Mutating a minibinder against ubiquitin-conjugating enzyme E2 2

The target is ubiquitin-conjugating enzyme E2 2 from leotiomyceta.

Target sequence: MATTPAGRMLARQLQQMQQDKDIPGISCGLVDNNVFEWEVMLMISDDVKLYGGGFFRARLSFPPEYPHMPPKMKFESPVFHPNIYPNGEVCISILHPPEEDKYGYESAAERWSPVQTPETILLSVISMLSSPNDESPANVEAARLWREDPAEFKRRVRKCVRESLGED

Starting binder: SEQALKQVLRQLDFYGEQKPKIKKRYFEENRDEYGSDEELEEEYEKFIKKFDELVNRLLLDWLKSQ

Folding the sequences together gives this model.
């Protein structure tokens, strides 16, 4: 796998991420020495409302067609958020495959593009934490609480933050 | 590996930068739960000691997996 163009690109991108001083809250490594499966440790700045202080593990799973097709990103413990499925999978437009000749609600510029990198993906996800996209919720209950009951939304999020730090 | 260790050290530095912010938020969220500032400070010290242990454990576990 590392002998393919995708595998060689991912090996270079991993090295760049590991040496990148501009993303100090992020650590990246491989699962089972597989360049297509990354384990990521996200320490969320306390400046991020509600999710600050969280220390989340996530997996990036890259397809053989990378960078022409997006990876999947999945948090390894539940994160209560409108744009994260209950199973932990992240649902943001840049992780959706490019639509060919489809007349959707979003411009093609908002979907996956080969110019995205693991770094831009992770930064977008961190930005998403404080700025949910209410138009395409992956978690309808989270979206509802975010709009209609902010106190309960906060309670549910703070629970996820505590669990990220060591609650089995 | 050497790269895993460098990343852990960066995350520890980042954590250190977050601690004053964490303390401020802790005091704001818990001020009404305790009867005195001294009592609040004592509870914060228990909290942050536990928090330090959890962060260190998570980083060490990750480092060992790499």
């Amino acid at each position: 796998m590392a002998t393919t163009p995708a595998g060689r690109m991912l090996a270079r991108q991993l090295q760049q991420m590991q040496q990148d001083k501009d993303i100090p809250g992020i650590s990246c490594g491989l699962v089972d020495n597989n360049v297509f499966e990354w384990e990521v440790m996200l320490m969320i700045s306390d400046d991020v409302k509600l999710y600050g202080g969280g220390f989340f593990r996530a997996r990036l799973s890259f397809p053989p067609e990378y960078p022409h097709m997006p990876p999947k990103m999945k948090f390894e413990s539940p994160v209560f958020h409108p744009n994260i499925y209950p199973n932990g999978e992240v649902c943001i437009s840049i992780l959706h495959p490019p639509e060919e000749d489809k007349y959707g609600y979003e411009s093609a510029a908002e979907r996956w593009s080969p110019v995205q990198t693991p770094e831009t993906i992770l930064l977008s996800v961190i930005s998403m934490l404080s700025s949910p996209n209410d138009e395409s919720p992956a978690n309808v209950e989270a979206a509802r609480l975010w709009r209609e009951d902010p106190a309960e939304f906060k309670r549910r999020v703070r629970k996820c933050v505590r669990e990220s730090l060591g609650e089995d | 590996s050497e790269q895993a260790l460098k990343q852990v050290l960066r995350q520890l530095d980042f954590y250190g930068e977050q601690k004053p912010k964490i303390k401020k938020r802790y005091f704001e969220e818990n001020r009404d739960e305790y009867g005195s500032d001294e009592e609040l400070e004592e509870e914060y010290e228990k909290f942050i000691k536990k928090f330090d242990e959890l962060v260190n454990r998570l980083l060490l576990d990750w480092l060992k997996s790499q």

All structures and binding effects described here were predicted by computation, and none was measured in a lab.

Round 1. Mutating Q to M at position 66, the binder's last residue, was predicted to be neutral. Q66 had rested against target G29, and methionine kept that contact while also reaching target E39. The extra contact at this loop position brought no clear benefit, so the starting design was kept.

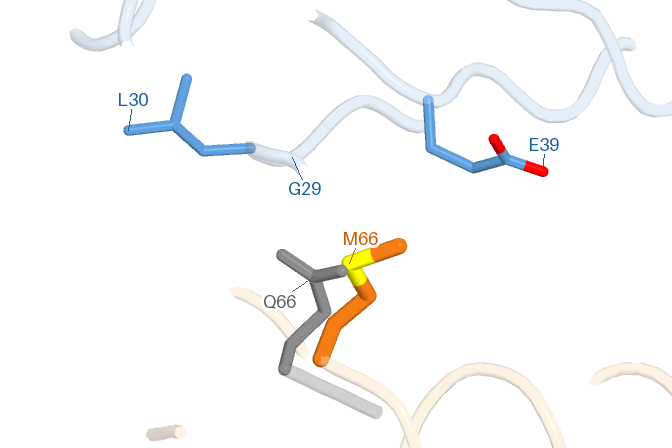
Q to M at position 66 near target G29, L30 and E39, with the old side chain gray, the new one orange and target residues blue. Here and below, any dashes link polar atoms that lie close in one sampled model; the text goes by what most predictions agree on, which may be fewer bonds.

Round 2. With L to N at position 54, in helix 2, predicted binding was stronger. Leucine had only packed against target L165. Asparagine preserved that contact and added a hydrogen bond to target E167, while binder R57 gained one to the backbone of target L165. This stretch of the target seemed to suit a polar neighbor. The mutant became the best design so far.

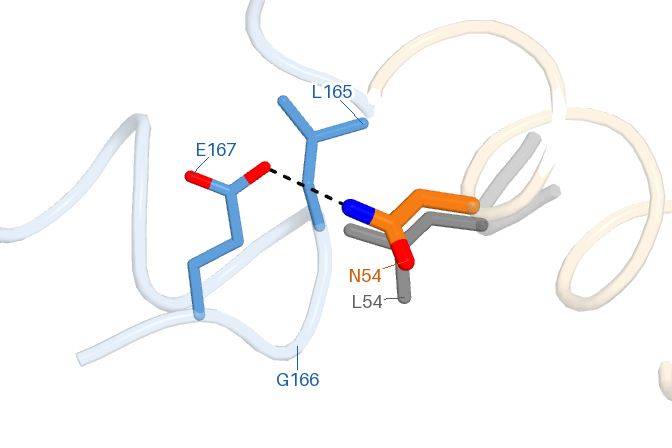
L to N at position 54, with target L165, G166 and E167.

Round 3. Four mutations together, Q to L at position 11, F to Y at position 14, E to K at position 28 and L to F at position 58, were predicted to impair binding severely. L11 could not make glutamine's hydrogen bonds to target S27 and the backbones of G25 and M41. Y14 lost touch with target S45, and F58 left target L165 for M41 and R57. Position 28 had no steady contact either way. The blame could not be divided, and all four were dropped.

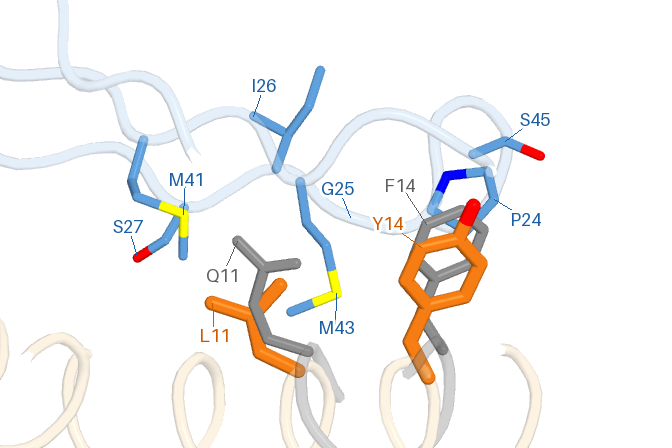
Q to L at position 11 and F to Y at position 14, with target P24, G25, S27, M43 and S45.

Round 4. Combining Q to E at position 3, R to K at position 10, Q to D at position 11 and I to E at position 22 made predicted binding much weaker. E3 still touched target Q18, but K10 bonded to the backbone of target I23 instead of Q18. D11 kept the hydrogen bond to target S27 and lost those to the backbone. E22 put a negative charge beside target D46, where isoleucine had packed. That repulsion was a plausible contributor, though it was not tested alone. The set was discarded.

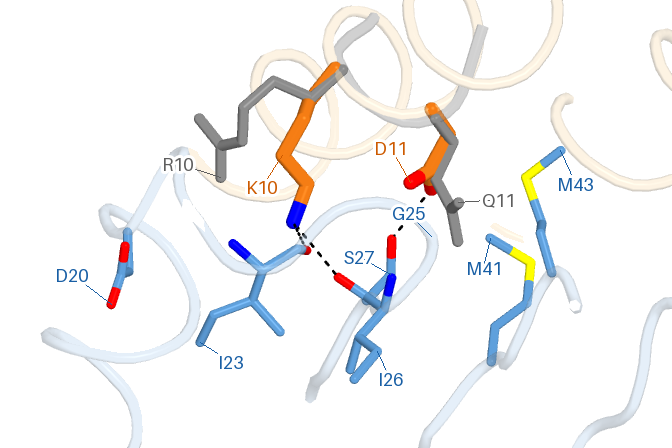
Q to D at position 11 and R to K at position 10, with target I23, G25, S27, M41 and M43.

Round 5. On its own, L to F at position 58 was predicted to be strongly deleterious. Leucine had sat against target F55 and L165, whereas the ring contacted target M41, F55 and R57 and gave up L165. Leucine's shape probably fits this hydrophobic spot better, so it stayed. This mutation alone could have accounted for the drop in round 3.

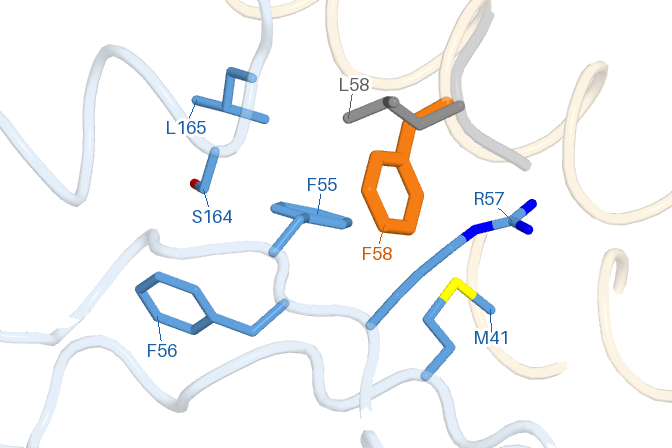
L to F at position 58, with target M41, F55, R57 and L165.

Round 6. S to R at position 65, at the end of helix 2, was predicted to improve binding. Serine had no steady target contact, but arginine was long enough to form a salt bridge with target E39. That apparently outweighed a nearby like charge, target R57, and the loss of the bond between binder N54 and target E167. R65 joined N54 in the best design so far.

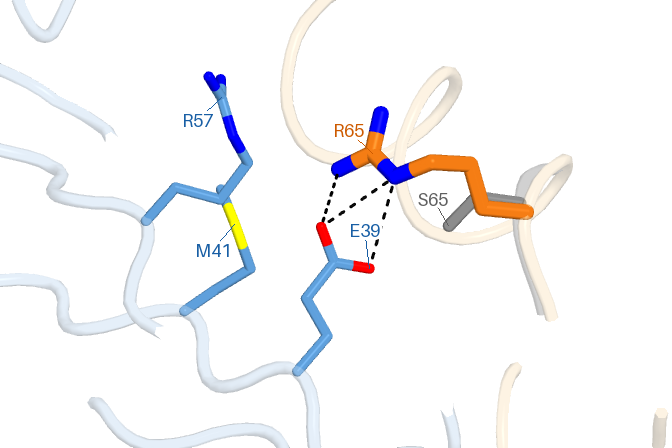
S to R at position 65, with target E39, M41 and R57.

Round 7. Predicted binding was weaker after E to K at position 33, in helix 1. Neither side chain touched the target steadily, so the contacts did not explain the result. E33 was retained.

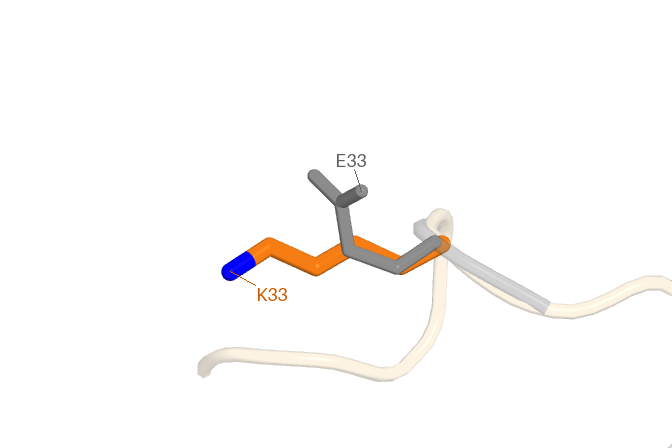
E to K at position 33, with no target residue close enough to be drawn.

Round 8. R to V at position 10 was predicted to impair binding. Arginine had reached from helix 1 to hydrogen bond with the backbone of target Q18. Valine made no steady contact, and binder Q11 also lost its bond to the backbone of target M41. A short, nonpolar side chain probably could not engage this polar area, and the mutation was dropped.

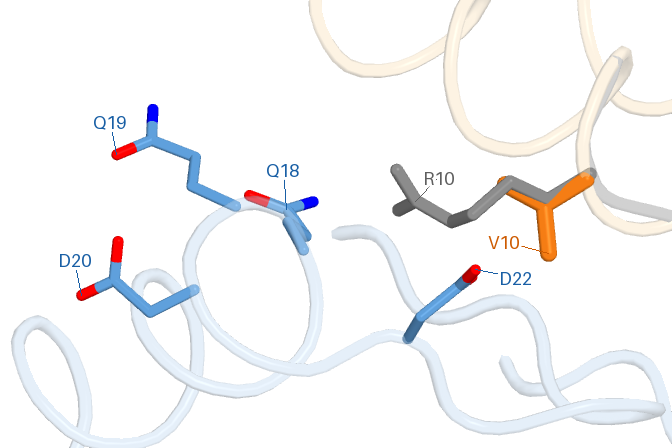
R to V at position 10, with target Q18, Q19, D20 and D22.

Round 9. Changing F to Q at position 51, in helix 2, left predicted binding about the same. Phenylalanine had touched target G53 and L165, and glutamine kept only L165. The aromatic ring therefore looked dispensable, but with no gain the best design so far was unchanged.

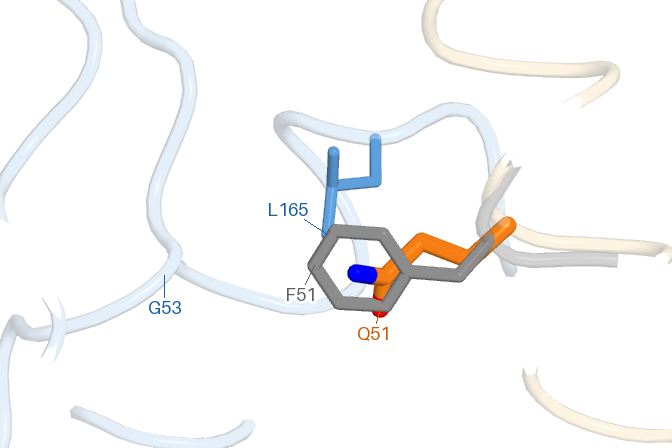
F to Q at position 51, with target G53 and L165.

Round 10. Predicted binding fell sharply with F to Y at position 14, K to R at position 21, N to L at position 54 and L to V at position 59. Y14 again lost target S45, and R21 stayed near target D46 and D47 without lysine's salt bridge to D47. L54 reversed round 2, giving up asparagine's packing on target L165 and its hydrogen bond to that backbone. V59 still touched target F55. Several of these losses may have added up, and none of the mutations was kept.

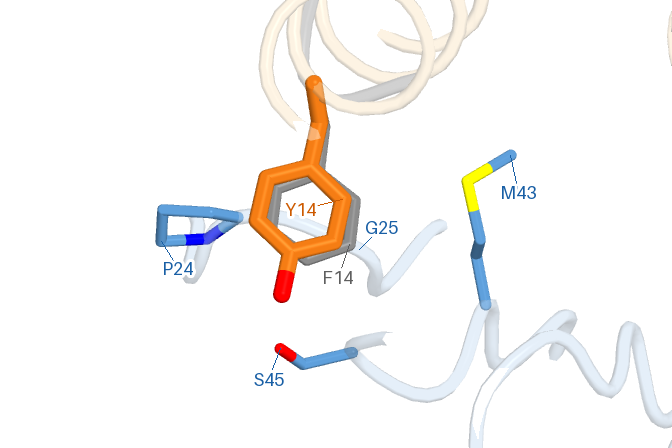
F to Y at position 14, with target P24, G25, M43 and S45.

Round 11. The combination of R to T at position 10, F to Y at position 14, R to Y at position 25 and K to R at position 50 was predicted to be highly deleterious. The binder could not be placed reliably, so there were no new contacts to interpret. The set, which was rejected, had removed the arginines that bonded to the backbone of target Q18 and formed a salt bridge with target D46. Y14 had now appeared in three much weaker predictions, but never alone.

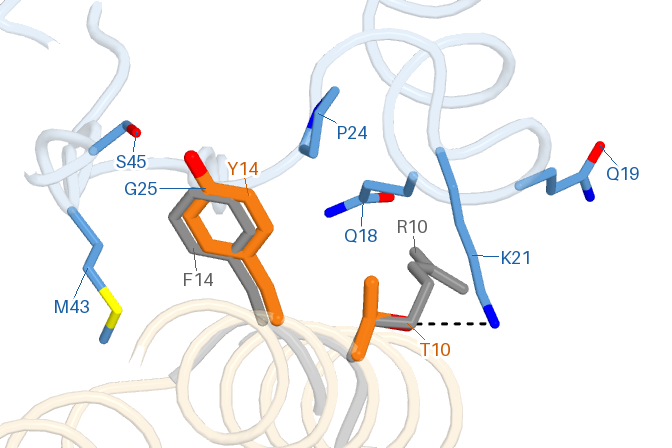
F to Y at position 14 and R to T at position 10, with target Q18, P24, G25, M43 and S45.

Round 12. F to L at position 14 was predicted to impair binding greatly, and again no trustworthy binding position emerged. From helix 1, phenylalanine had covered target P24, G25, M43 and S45. Leucine is also hydrophobic, which suggested that the broad, flat ring itself mattered. F14 stayed.

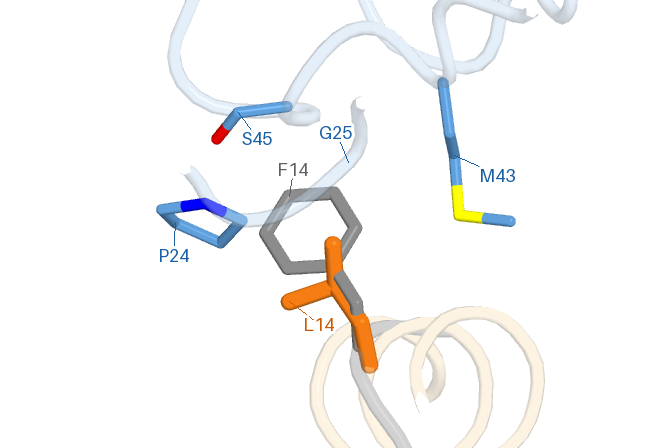
F to L at position 14, with target P24, G25, M43 and S45.

Round 13. With F to R at position 14, predicted binding was far weaker. Arginine touched only target P24, and binder Q11 lost its packing on target S27 and its bond to the backbone of target M41. A flexible, charged side chain was probably a poor cover for this largely nonpolar patch, so it was not adopted.

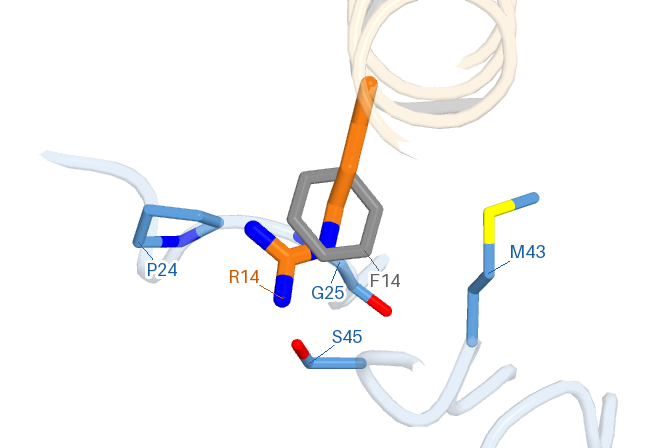
F to R at position 14, with target P24, G25, M43 and S45.

Round 14. E to A at position 29, in helix 1, was predicted to be deleterious. Neither residue had a steady target contact, and binder N54 even regained its hydrogen bond to target E167. The contacts offered no explanation, and E29 was kept.

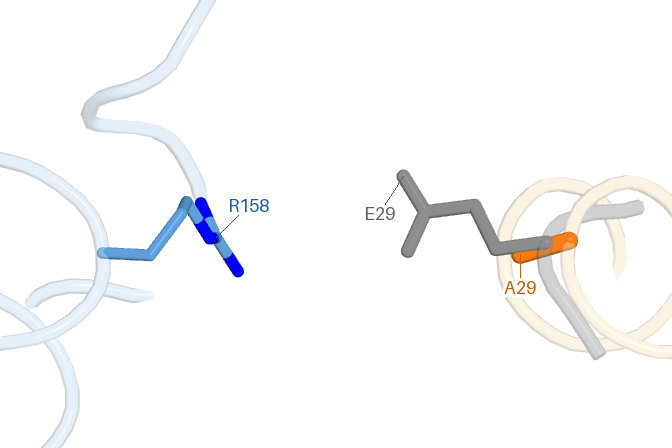
E to A at position 29, with target R158.

Round 15. Replacing leucine by mutating L to R at position 58 gave much weaker predicted binding. Arginine still packed on target F55 and added hydrogen bonds to the backbones of target F55 and S164, but it lost target L165, just as phenylalanine had. Bridging F55 and L165 with a compact hydrophobic group seemed to be worth more than the new bonds. L58 remained.

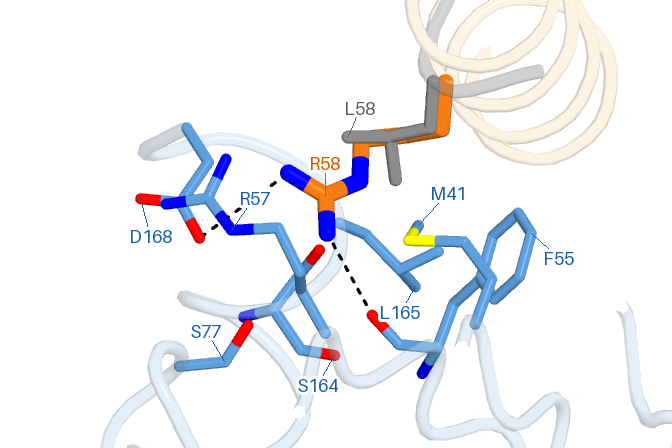
L to R at position 58, with target F55, S164 and L165.

Round 16. Together, Q to A at position 3, R to E at position 10, F to R at position 51 and W to F at position 62 were predicted to be beneficial. A3 packed on target Q18, which glutamine had only grazed. E10 traded arginine's backbone hydrogen bond for a salt bridge with target K21. R51 lost target G53, but kept L165 and formed a salt bridge with E167. F62 covered target S27, C28, E39 and M41, as tryptophan had. Binder K6 and R25 also gained hydrogen bonds to the target backbone. The charge pairing was a plausible source of the gain, although no mutation was isolated. All four entered the best design so far.

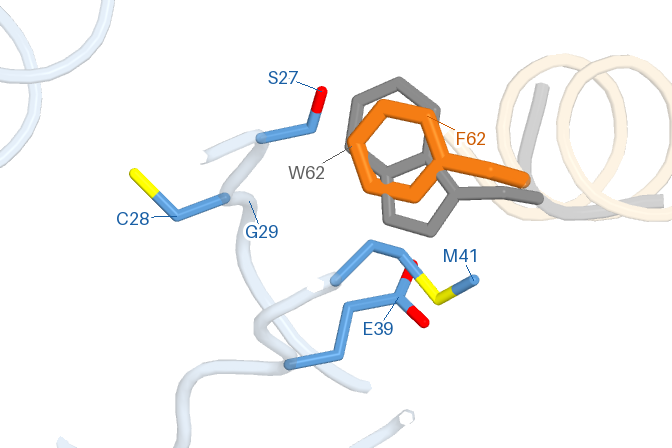
W to F at position 62, with target S27, C28, E39 and M41.

Round 17. Q to S at position 11 was predicted to be neutral. Serine held the hydrogen bond to target S27 but lost glutamine's packing on target G25 and its bonds to the G25 and M41 backbones. Those contacts apparently mattered less than their presence suggested. With nothing gained, Q11 stayed.

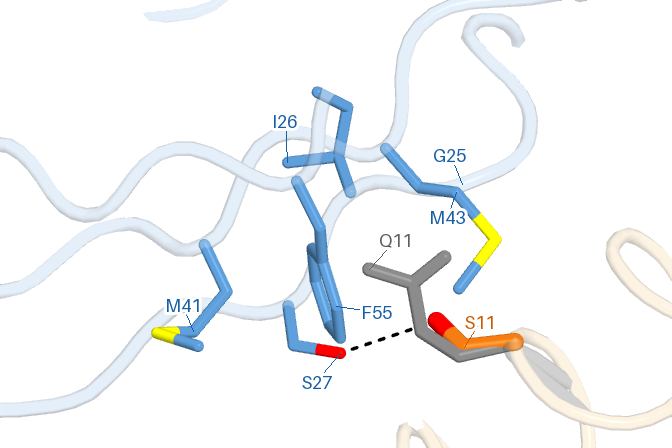
Q to S at position 11, with target G25, S27 and M41.

Round 18. Predicted binding was much weaker with K to E at position 6, Q to N at position 7, Q to F at position 11 and R to S at position 25. E6 bonded to the side chain of target Q19 instead of its backbone, and N7 kept glutamine's contacts while adding a bond to the backbone of target I26. F11 packed widely, from target G25 to F55, but made no hydrogen bonds. S25 could hydrogen bond to target D46 but lost the salt bridge and the reach to target V48 and K49. Either of the last two changes might have been costly, and the set was discarded.

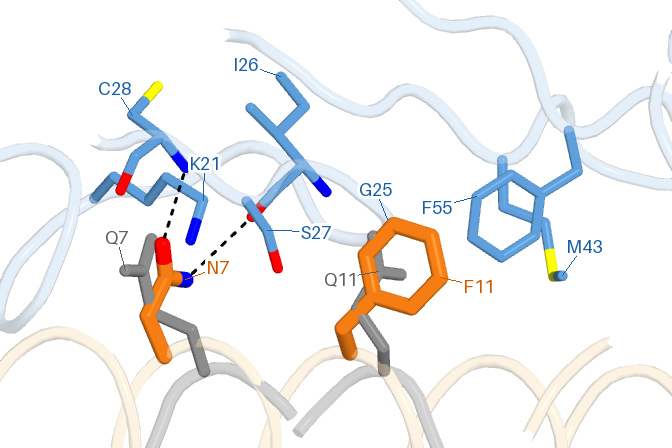
Q to F at position 11 and Q to N at position 7, with target G25, I26, S27, C28, M43 and F55.

The best design overall came from round 16 and carried A3, E10, R51, N54, F62 and R65. Its predicted binding was much stronger than that of the starting design, and its interface was modelled with confidence.

Final binder: SEAALKQVLEQLDFYGEQKPKIKKRYFEENRDEYGSDEELEEEYEKFIKKRDENVNRLLLDFLKRQ

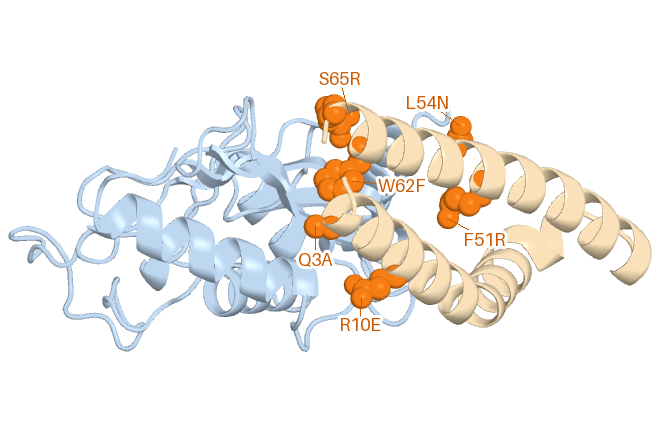
The whole final complex, with the target pale blue, the binder pale orange and the side chains that differ from the start as orange spheres.

For this target, the predictions favored two hydrophobic anchors of particular shapes: phenylalanine at binder position 14, over target P24, G25, M43 and S45, and leucine at position 58, against target F55 and L165. An aromatic residue at position 62 covered the target strands around S27 and M41. Position 11 accepted glutamine or serine, both of which hydrogen bonded to target S27.

Around that core, the predictions favored polar and complementary charged side chains. The clearest cases were asparagine at position 54, beside target L165, and arginine at position 65, paired with target E39. The final model also paired binder E10 with target K21, binder R51 with target E167, and binder K21 and R25 with target D47 and D46, though none of these pairs was tested in isolation.

The predictions argued against replacing either anchor, putting valine at position 10, or assuming that binder E29 and E33 were free to change because they lacked contacts. With less certainty, since the evidence came from combined mutations, they also disfavored a hydrophobic residue at position 11 and an acidic one beside target D46.